Student: The target is a DnaA N-terminal domain-containing protein from Bacteria candidate phyla: MNSEELWQAVLAQLQLSLSPASFTTWFKNTKISSLEKNTAIISVPNSFVKEWLEQKYTKTILKILHSLNEDIKEIRYEIKSVKKEEKSRETLLF

The starting nanobody, numbered sequentially along its chain, is: QVQLQESGGGLVQAGGSLRLSCAASGNISSDDARGWYRQAPGKEREFVAAIDFEGDTLYADSVKGRFTISRDNAKNTVYLQMNSLKPEDTAVYYCASDAGRYWGQGTQVTVSS

Structure prediction before any mutation:
Amino acid sequence: MNSEELWQAVLAQLQLSLSPASFTTWFKNTKISSLEKNTAIISVPNSFVKEWLEQKYTKTILKILHSLNEDIKEIRYEIKSVKKEEKSRETLLF
Amino acid sequence: QVQLQESGGGLVQAGGSLRLSCAASGNISSDDARGWYRQAPGKEREFVAAIDFEGDTLYADSVKGRFTISRDNAKNTVYLQMNSLKPEDTAVYYCASDAGRYWGQGTQVTVSS
Repeated sequence: MNSEELWQAVLAQLQLSLSPASFTTWFKNTKISSLEKNTAIISVPNSFVKEWLEQKYTKTILKILHSLNEDIKEIRYEIKSVKKEEKSRETLLF
Repeated sequence: QVQLQESGGGLVQAGGSLRLSCAASGNISSDDARGWYRQAPGKEREFVAAIDFEGDTLYADSVKGRFTISRDNAKNTVYLQMNSLKPEDTAVYYCASDAGRYWGQGTQVTVSS
């Protein structure tokens, strides 16, 4: 199962247990960006979503991921670049 | 489109309290999740607190027990009650809505020693 298929399976399980609003709020525009031997790196749209998923959903996500691929033991989050202007001072990502 | 207006910032002595408000107007989503971030001079913007549309909350470790986020859905307003303020809390405080899609212009909080 490639990383895209794996993440779709995780999202499908989350969607069964979350309200449509909660699912959209927290999981829209998320994906597995890298699948290491023991670590899934999840791409999220901004720091607000990163903070919430990291604190509220990490255990749930990891449980589902591990059930689908027993080698996965941890999750890390990275922010997908929303604006490349982050390095050029004044940015909308502020 | 959503417009956010922060208010309630100011100068306060260490140990004091302030209450920040973030009023939202425009086409506000029913799944609106709100938060507060802050940025001190020369530092990266950092997370402070968040509240989802159901009232579940999250706090940065540096403010737990001192800050309380709450919401009044009838007024489309989110509050940050800041108690036991420290000089380290000095920053511009930004409100975010729709899980980080919209941001306010910020309100200055200055805590003097």

Tutor: Every structure and binding effect here is computed, not measured.

Student: Does I51Y+D52G in CDR2 make a worse binder than the starting design, our reference?

Tutor: Yes, it is predicted to bind worse. Binder position 51 only grazes target Trp52 either way, while Gly52 gives up most of Asp52's packing against that ring. Binder Phe53 gains contact with target Thr25, but binder Asp56 loses its salt bridge to target Lys56, and Asp31 leaves target Ala21.

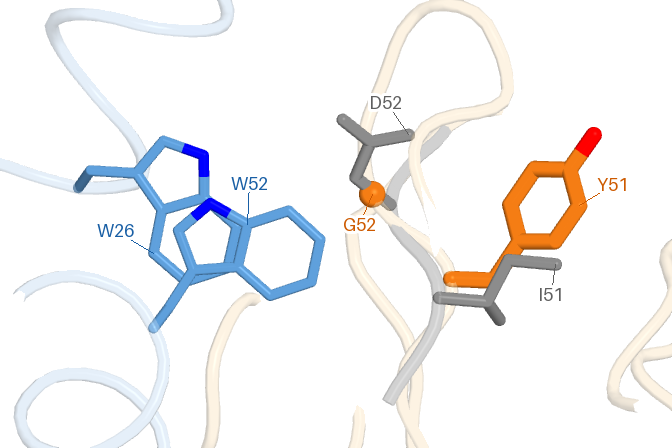
I51Y+D52G beside target Trp26 and Trp52, with old side chains gray, new ones orange and target residues blue. Each close-up shows one of several predicted models, with close polar atoms joined by dashes; a bond that most other predictions lack is treated as absent in the text.

Student: Does G35D+A99P make a better or a worse binder?

Tutor: A far worse one, with no reliable pose predicted. In the reference, CDR1's Gly35 lies at the edge of target Phe48, and CDR3's Ala99 packs against target Trp26 and Phe48, with a backbone hydrogen bond to Asn46. A charge beside those rings could be costly, as could proline's constrained backbone.

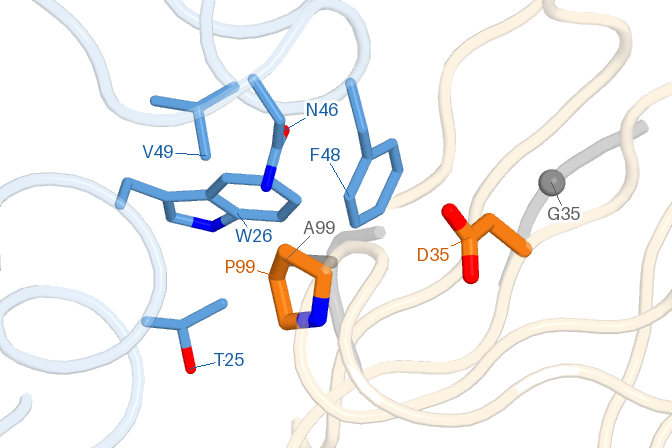
G35D+A99P with target Trp26, Asn46 and Phe48.

Student: What is the net effect of A50L+D56R in CDR2?

Tutor: A large predicted loss, again without a trustworthy pose. Binder Ala50 fits against target Phe48 and Trp52, where leucine may be too bulky. Arginine at 56 would replace the acidic partner of target Lys56 with a like charge.

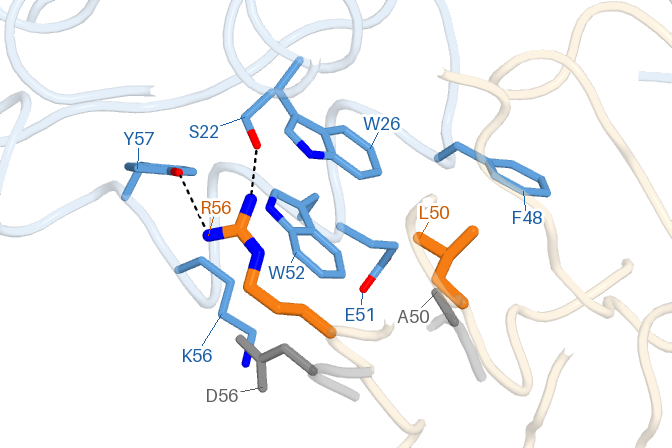
A50L+D56R with target Phe48, Trp52 and Lys56.

Student: Evaluate the effect of D52P+F53D on affinity.

Tutor: Predicted affinity falls sharply, and no convincing pose emerges. In the reference, binder Asp52 rests on target Trp52, and binder Phe53 on target Ser22. Proline may distort CDR2, while aspartate trades a broad ring for a small charged group.

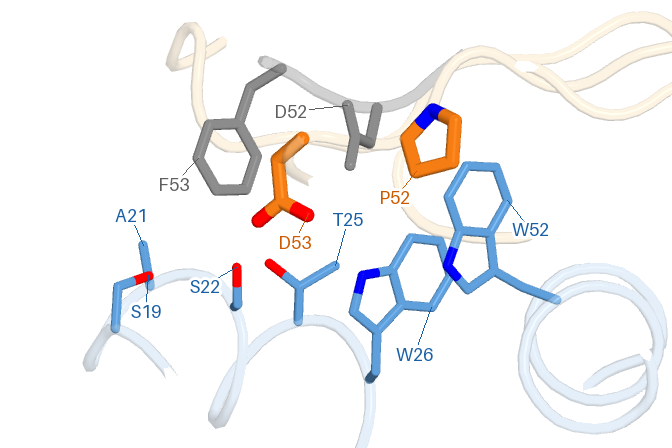
D52P+F53D laid onto the reference pose, near target Ser22, Trp26 and Trp52.

Student: Is binding lost with D31R+D98V?

Tutor: No, the prediction is a gain, and this becomes the reference. In CDR1, Arg31 keeps Asp31's contact with target Ala21 but drops its hydrogen bonds to Thr25. In CDR3, Asp98 has no stable contact, whereas Val98 packs against target Thr25, Trp26 and Phe48 and takes over Ala99's backbone hydrogen bond to target Asn46.

The pose shifts: framework Tyr37 reaches target Phe94, and framework Phe47 meets target Phe48, which binder Ala33 leaves. A nonpolar valine plausibly suits this aromatic patch, though neither mutation is tested alone.

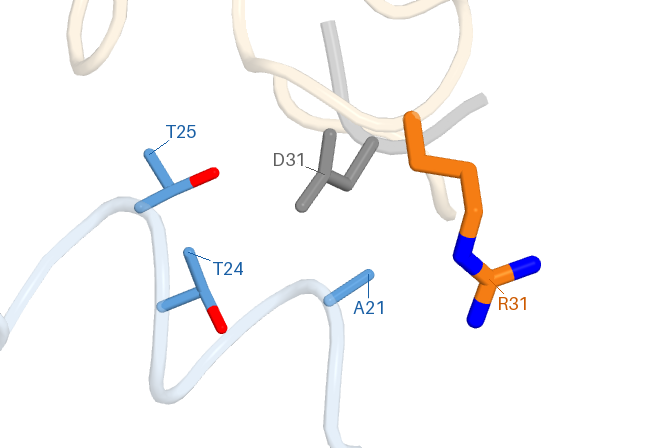
D31R with target Ala21, Thr24 and Thr25.

Student: Is T57D+A96V a worse binder than this new reference?

Tutor: Yes, far worse by prediction. Position 57 in CDR2 keeps its backbone hydrogen bond to target Lys56, and position 96 in CDR3 still touches target Phe48, as binder Ala50 now does too. These contacts don't explain the loss.

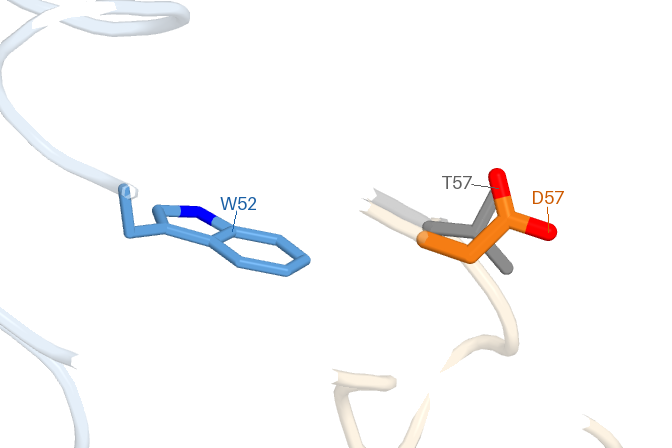
T57D near target Trp52.

Student: Which way does F53Y+D56Y move binding?

Tutor: Steeply downward, in the prediction. Binder Tyr53 touches target Ala21 just as Phe53 does. Binder Tyr56 retains contact with target Trp52, but a neutral ring cannot form the salt bridge to target Lys56, which may account for part of the decline.

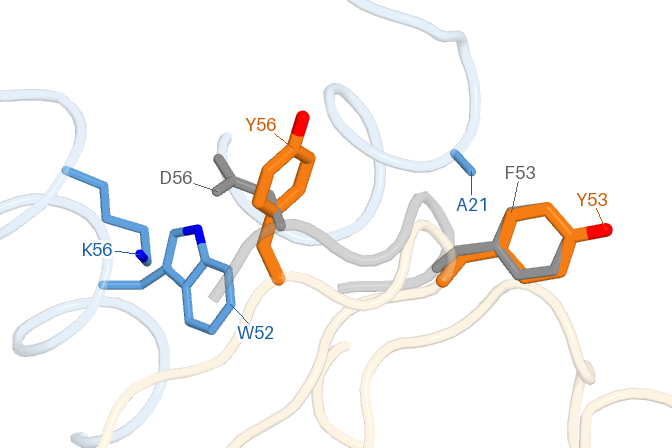
F53Y+D56Y with target Ala21, Trp52 and Lys56.

Student: What is the net effect of R31Y+V98K?

Tutor: A large computed loss. Binder Tyr31 preserves the contact with target Ala21, but Lys98 loses Val98's packing on target Thr25, Trp26 and Phe48, along with the bond to Asn46. The pose moves, pulling binder Tyr37 off target Phe94 and restoring its hydrogen bonds to the backbone of target Ser47 and Phe48. Neither aspartate nor lysine settles in at 98, suggesting that this patch disfavors charge.

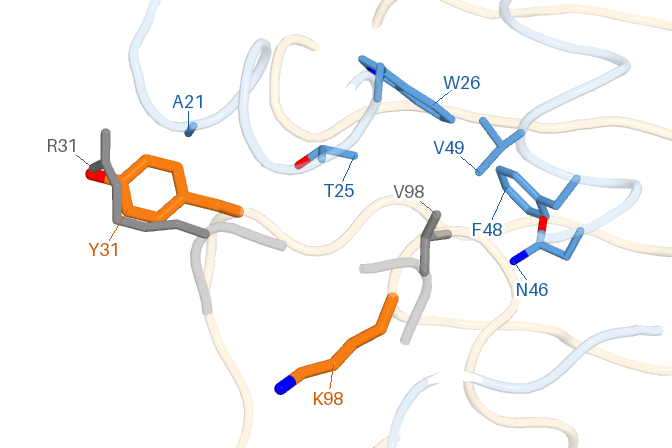
R31Y+V98K with target Ala21, Thr25, Trp26, Asn46 and Phe48.

Student: How does D32L+F53V affect affinity?

Tutor: Modelled affinity drops a long way. In CDR1, Asp32 hydrogen-bonds to target Thr25, which leucine's side chain cannot do. Binder Val53 still reaches target Ala21. The pose shifts, bringing binder Ala33 and Ala50 onto target Phe48 while taking Phe47 and Ala96 off it.

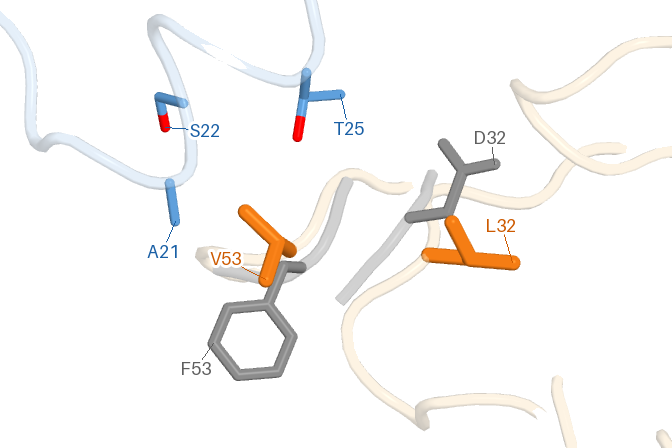
D32L+F53V with target Ala21, Ser22 and Thr25.

Student: Is binding lost with G35L+T57S?

Tutor: Yes, predicted binding declines greatly. Binder Ser57 keeps the backbone bond to target Lys56, and Leu35 packs against target Phe48, which glycine only brushes. However, binder Ala96 loses that ring, Val98 loses its bond to target Asn46, and binder Phe47 leaves target Glu51. The added bulk may crowd out its neighbors.

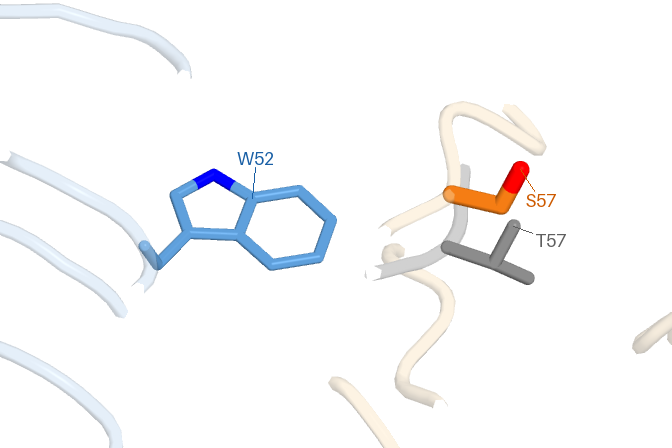
T57S near target Trp52.

Student: Does D52T+T57N bind worse than the reference?

Tutor: Yes, it is expected to bind much worse. Binder Thr52 packs against target Trp26 and Trp52 like the aspartate, and Asn57 keeps the backbone bond. Elsewhere, binder Phe53 leaves target Ala21 and binder Glu54 loses its hydrogen bond to target Ser19, so CDR2 may sit less snugly. Framework Trp103 does gain contact with target Leu93.

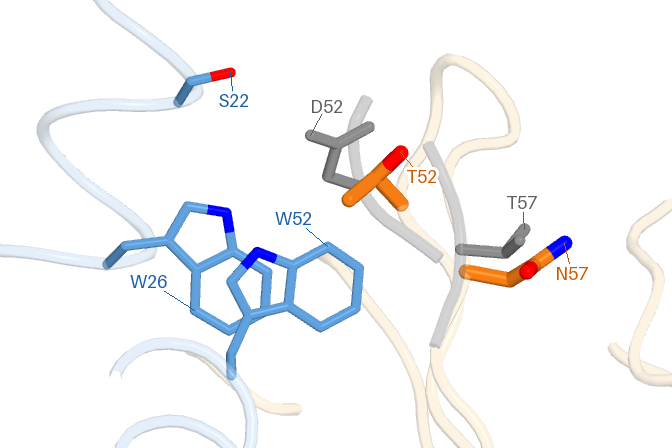
D52T+T57N with target Ser22, Trp26 and Trp52.

Student: Is I51L+E54D better or worse?

Tutor: Far worse, as computed, conservative though both mutations are. Binder Leu51 still only skims target Trp52, and Asp54 keeps Glu54's hydrogen bonds to target Ser19 and Ser22. Binder Tyr37 even adds bonds to target Ser47 and Phe48. The contacts leave this loss unexplained.

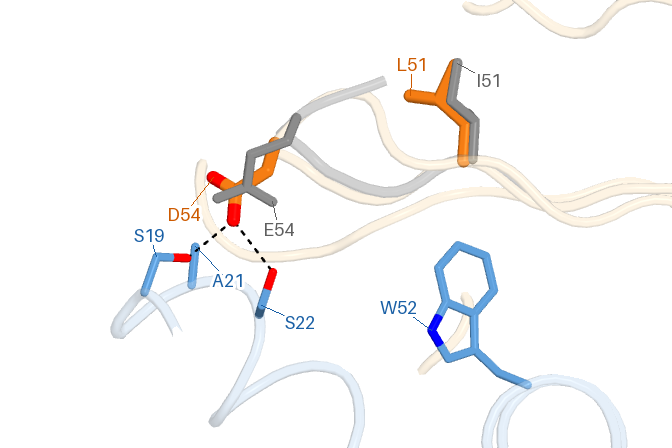
I51L+E54D with target Ser19, Ser22 and Trp52.

Student: What does D32E+F53V do to binding overall?

Tutor: It gives a predicted net loss. Binder Glu32 keeps the charge but misses the hydrogen bond to target Thr25, while Val53 touches target Ala21 and Ser22. The pose shifts, and binder Ala50 replaces Ala96 against target Phe48. The loss is milder than with D32L+F53V, so alongside Val53, glutamate appears better tolerated than leucine.

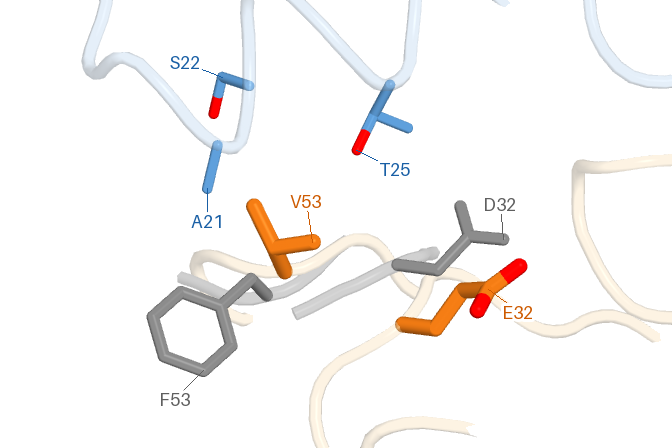
D32E+F53V with target Ala21, Ser22 and Thr25.

Student: Evaluate D32Y+S97L for affinity.

Tutor: Predicted affinity decreases greatly. Binder Tyr32 also loses the bond to target Thr25, and CDR3's position 97 has no lasting contact as serine or leucine. The pose moves, and framework Tyr37 and Arg45 release target Phe94, though binder Tyr102 gains target Leu93. All three replacements of Asp32 come with a shifted pose, hinting that its short acidic side chain helps position CDR1.

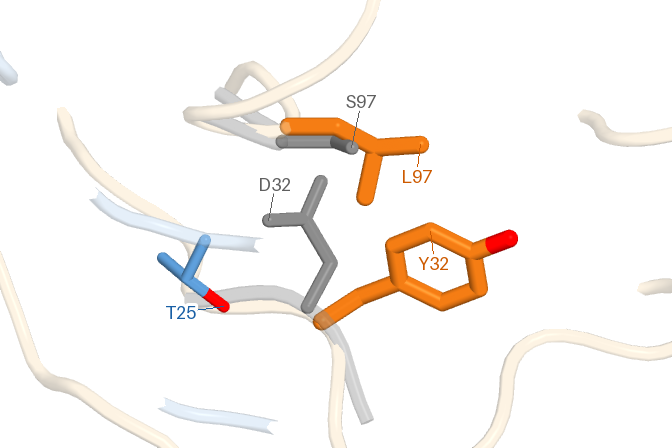
D32Y+S97L near target Thr25.

Student: Is binding lost with R34M+D52E?

Tutor: No, it is predicted to improve, and this variant becomes the reference. CDR1's position 34 makes no consistent target contact before or after. Binder Glu52 keeps the packing against target Trp26 and Trp52 and adds hydrogen bonds to target Ser22 and Trp26. Its extra methylene plausibly brings the carboxylate within reach of them, although Met34 could contribute indirectly.

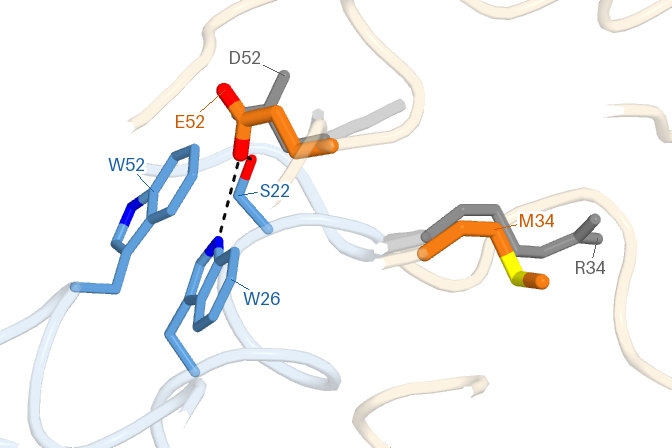
R34M+D52E with target Ser22, Trp26 and Trp52.

Student: Is D56S+T57L a worse binder than that?

Tutor: Yes, the prediction is weaker binding. Binder Ser56 still touches target Trp52 but loses both packing and salt bridge with target Lys56, again suggesting that the acid matters. Binder Leu57 keeps the backbone bond, while Phe53 slips off target Ala21.

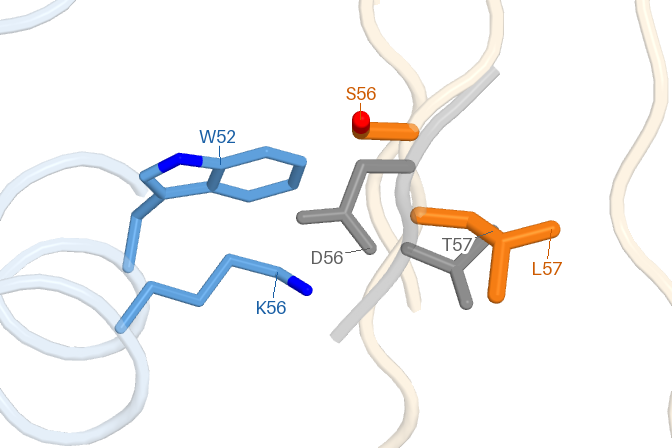
D56S+T57L with target Trp52 and Lys56.

Student: Does L58Y+Y102L make a better or a worse binder?

Tutor: A much worse one by prediction, with no dependable pose. CDR2's Leu58 nestles among target Glu51, Trp52, Gln55 and Lys56, where a tyrosine may not fit. CDR3's Tyr102 has no steady target contact, but replacing it could affect the loop.

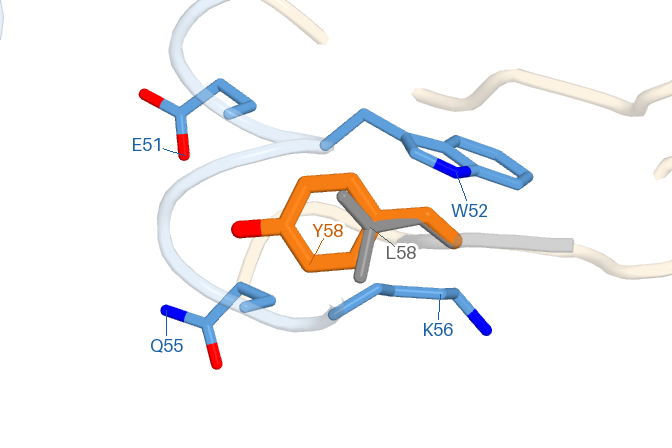
L58Y laid onto the reference pose, among target Glu51, Trp52, Gln55 and Lys56.

Student: Which design comes out best overall?

Tutor: The one carrying D31R+R34M+D52E+D98V, predicted to bind far better than the start, with a confidently modelled interface: QVQLQESGGGLVQAGGSLRLSCAASGNISSRDAMGWYRQAPGKEREFVAAIEFEGDTLYADSVKGRFTISRDNAKNTVYLQMNSLKPEDTAVYYCASVAGRYWGQGTQVTVSS

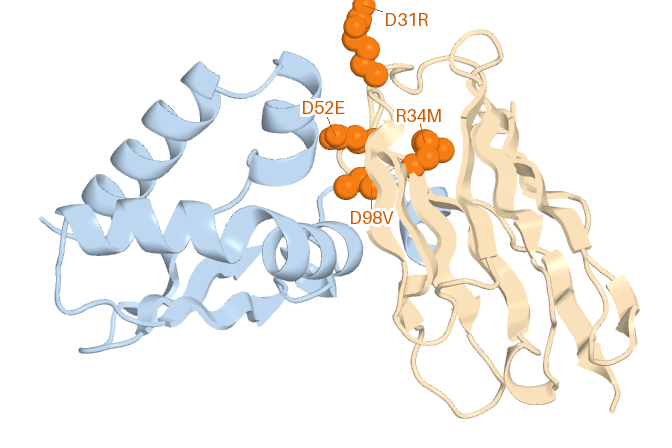
The final complex, with the target pale blue, the binder pale orange and side chains that differ from the start as orange spheres.

Student: So what does this target want from a binder?

Tutor: The predictions favor compact nonpolar side chains against its helical aromatic residues, Trp26, Phe48 and Trp52. The binder supplies Val98, Ala33, Ala50, Ala96 and Leu58, while framework Tyr37 and Phe47 help cover target Phe48, and Trp103 meets target Thr91 and Phe94.

Around that core, they favor well-placed acids on the binder: Glu52 for target Ser22 and Trp26, Glu54 for target Ser19 and Ser22, and Asp56 for target Lys56. Binder Phe53, Thr57 and Asp32 look worth keeping, although Asp32's bond to target Thr25 is not among the final contacts.

They disfavor charge at binder position 98, extra bulk at 35, 50, 58 or 96, proline at 52 or 99, and losing the acid at 52 or 56. Since every variant pairs two mutations, each single-position preference remains an inference.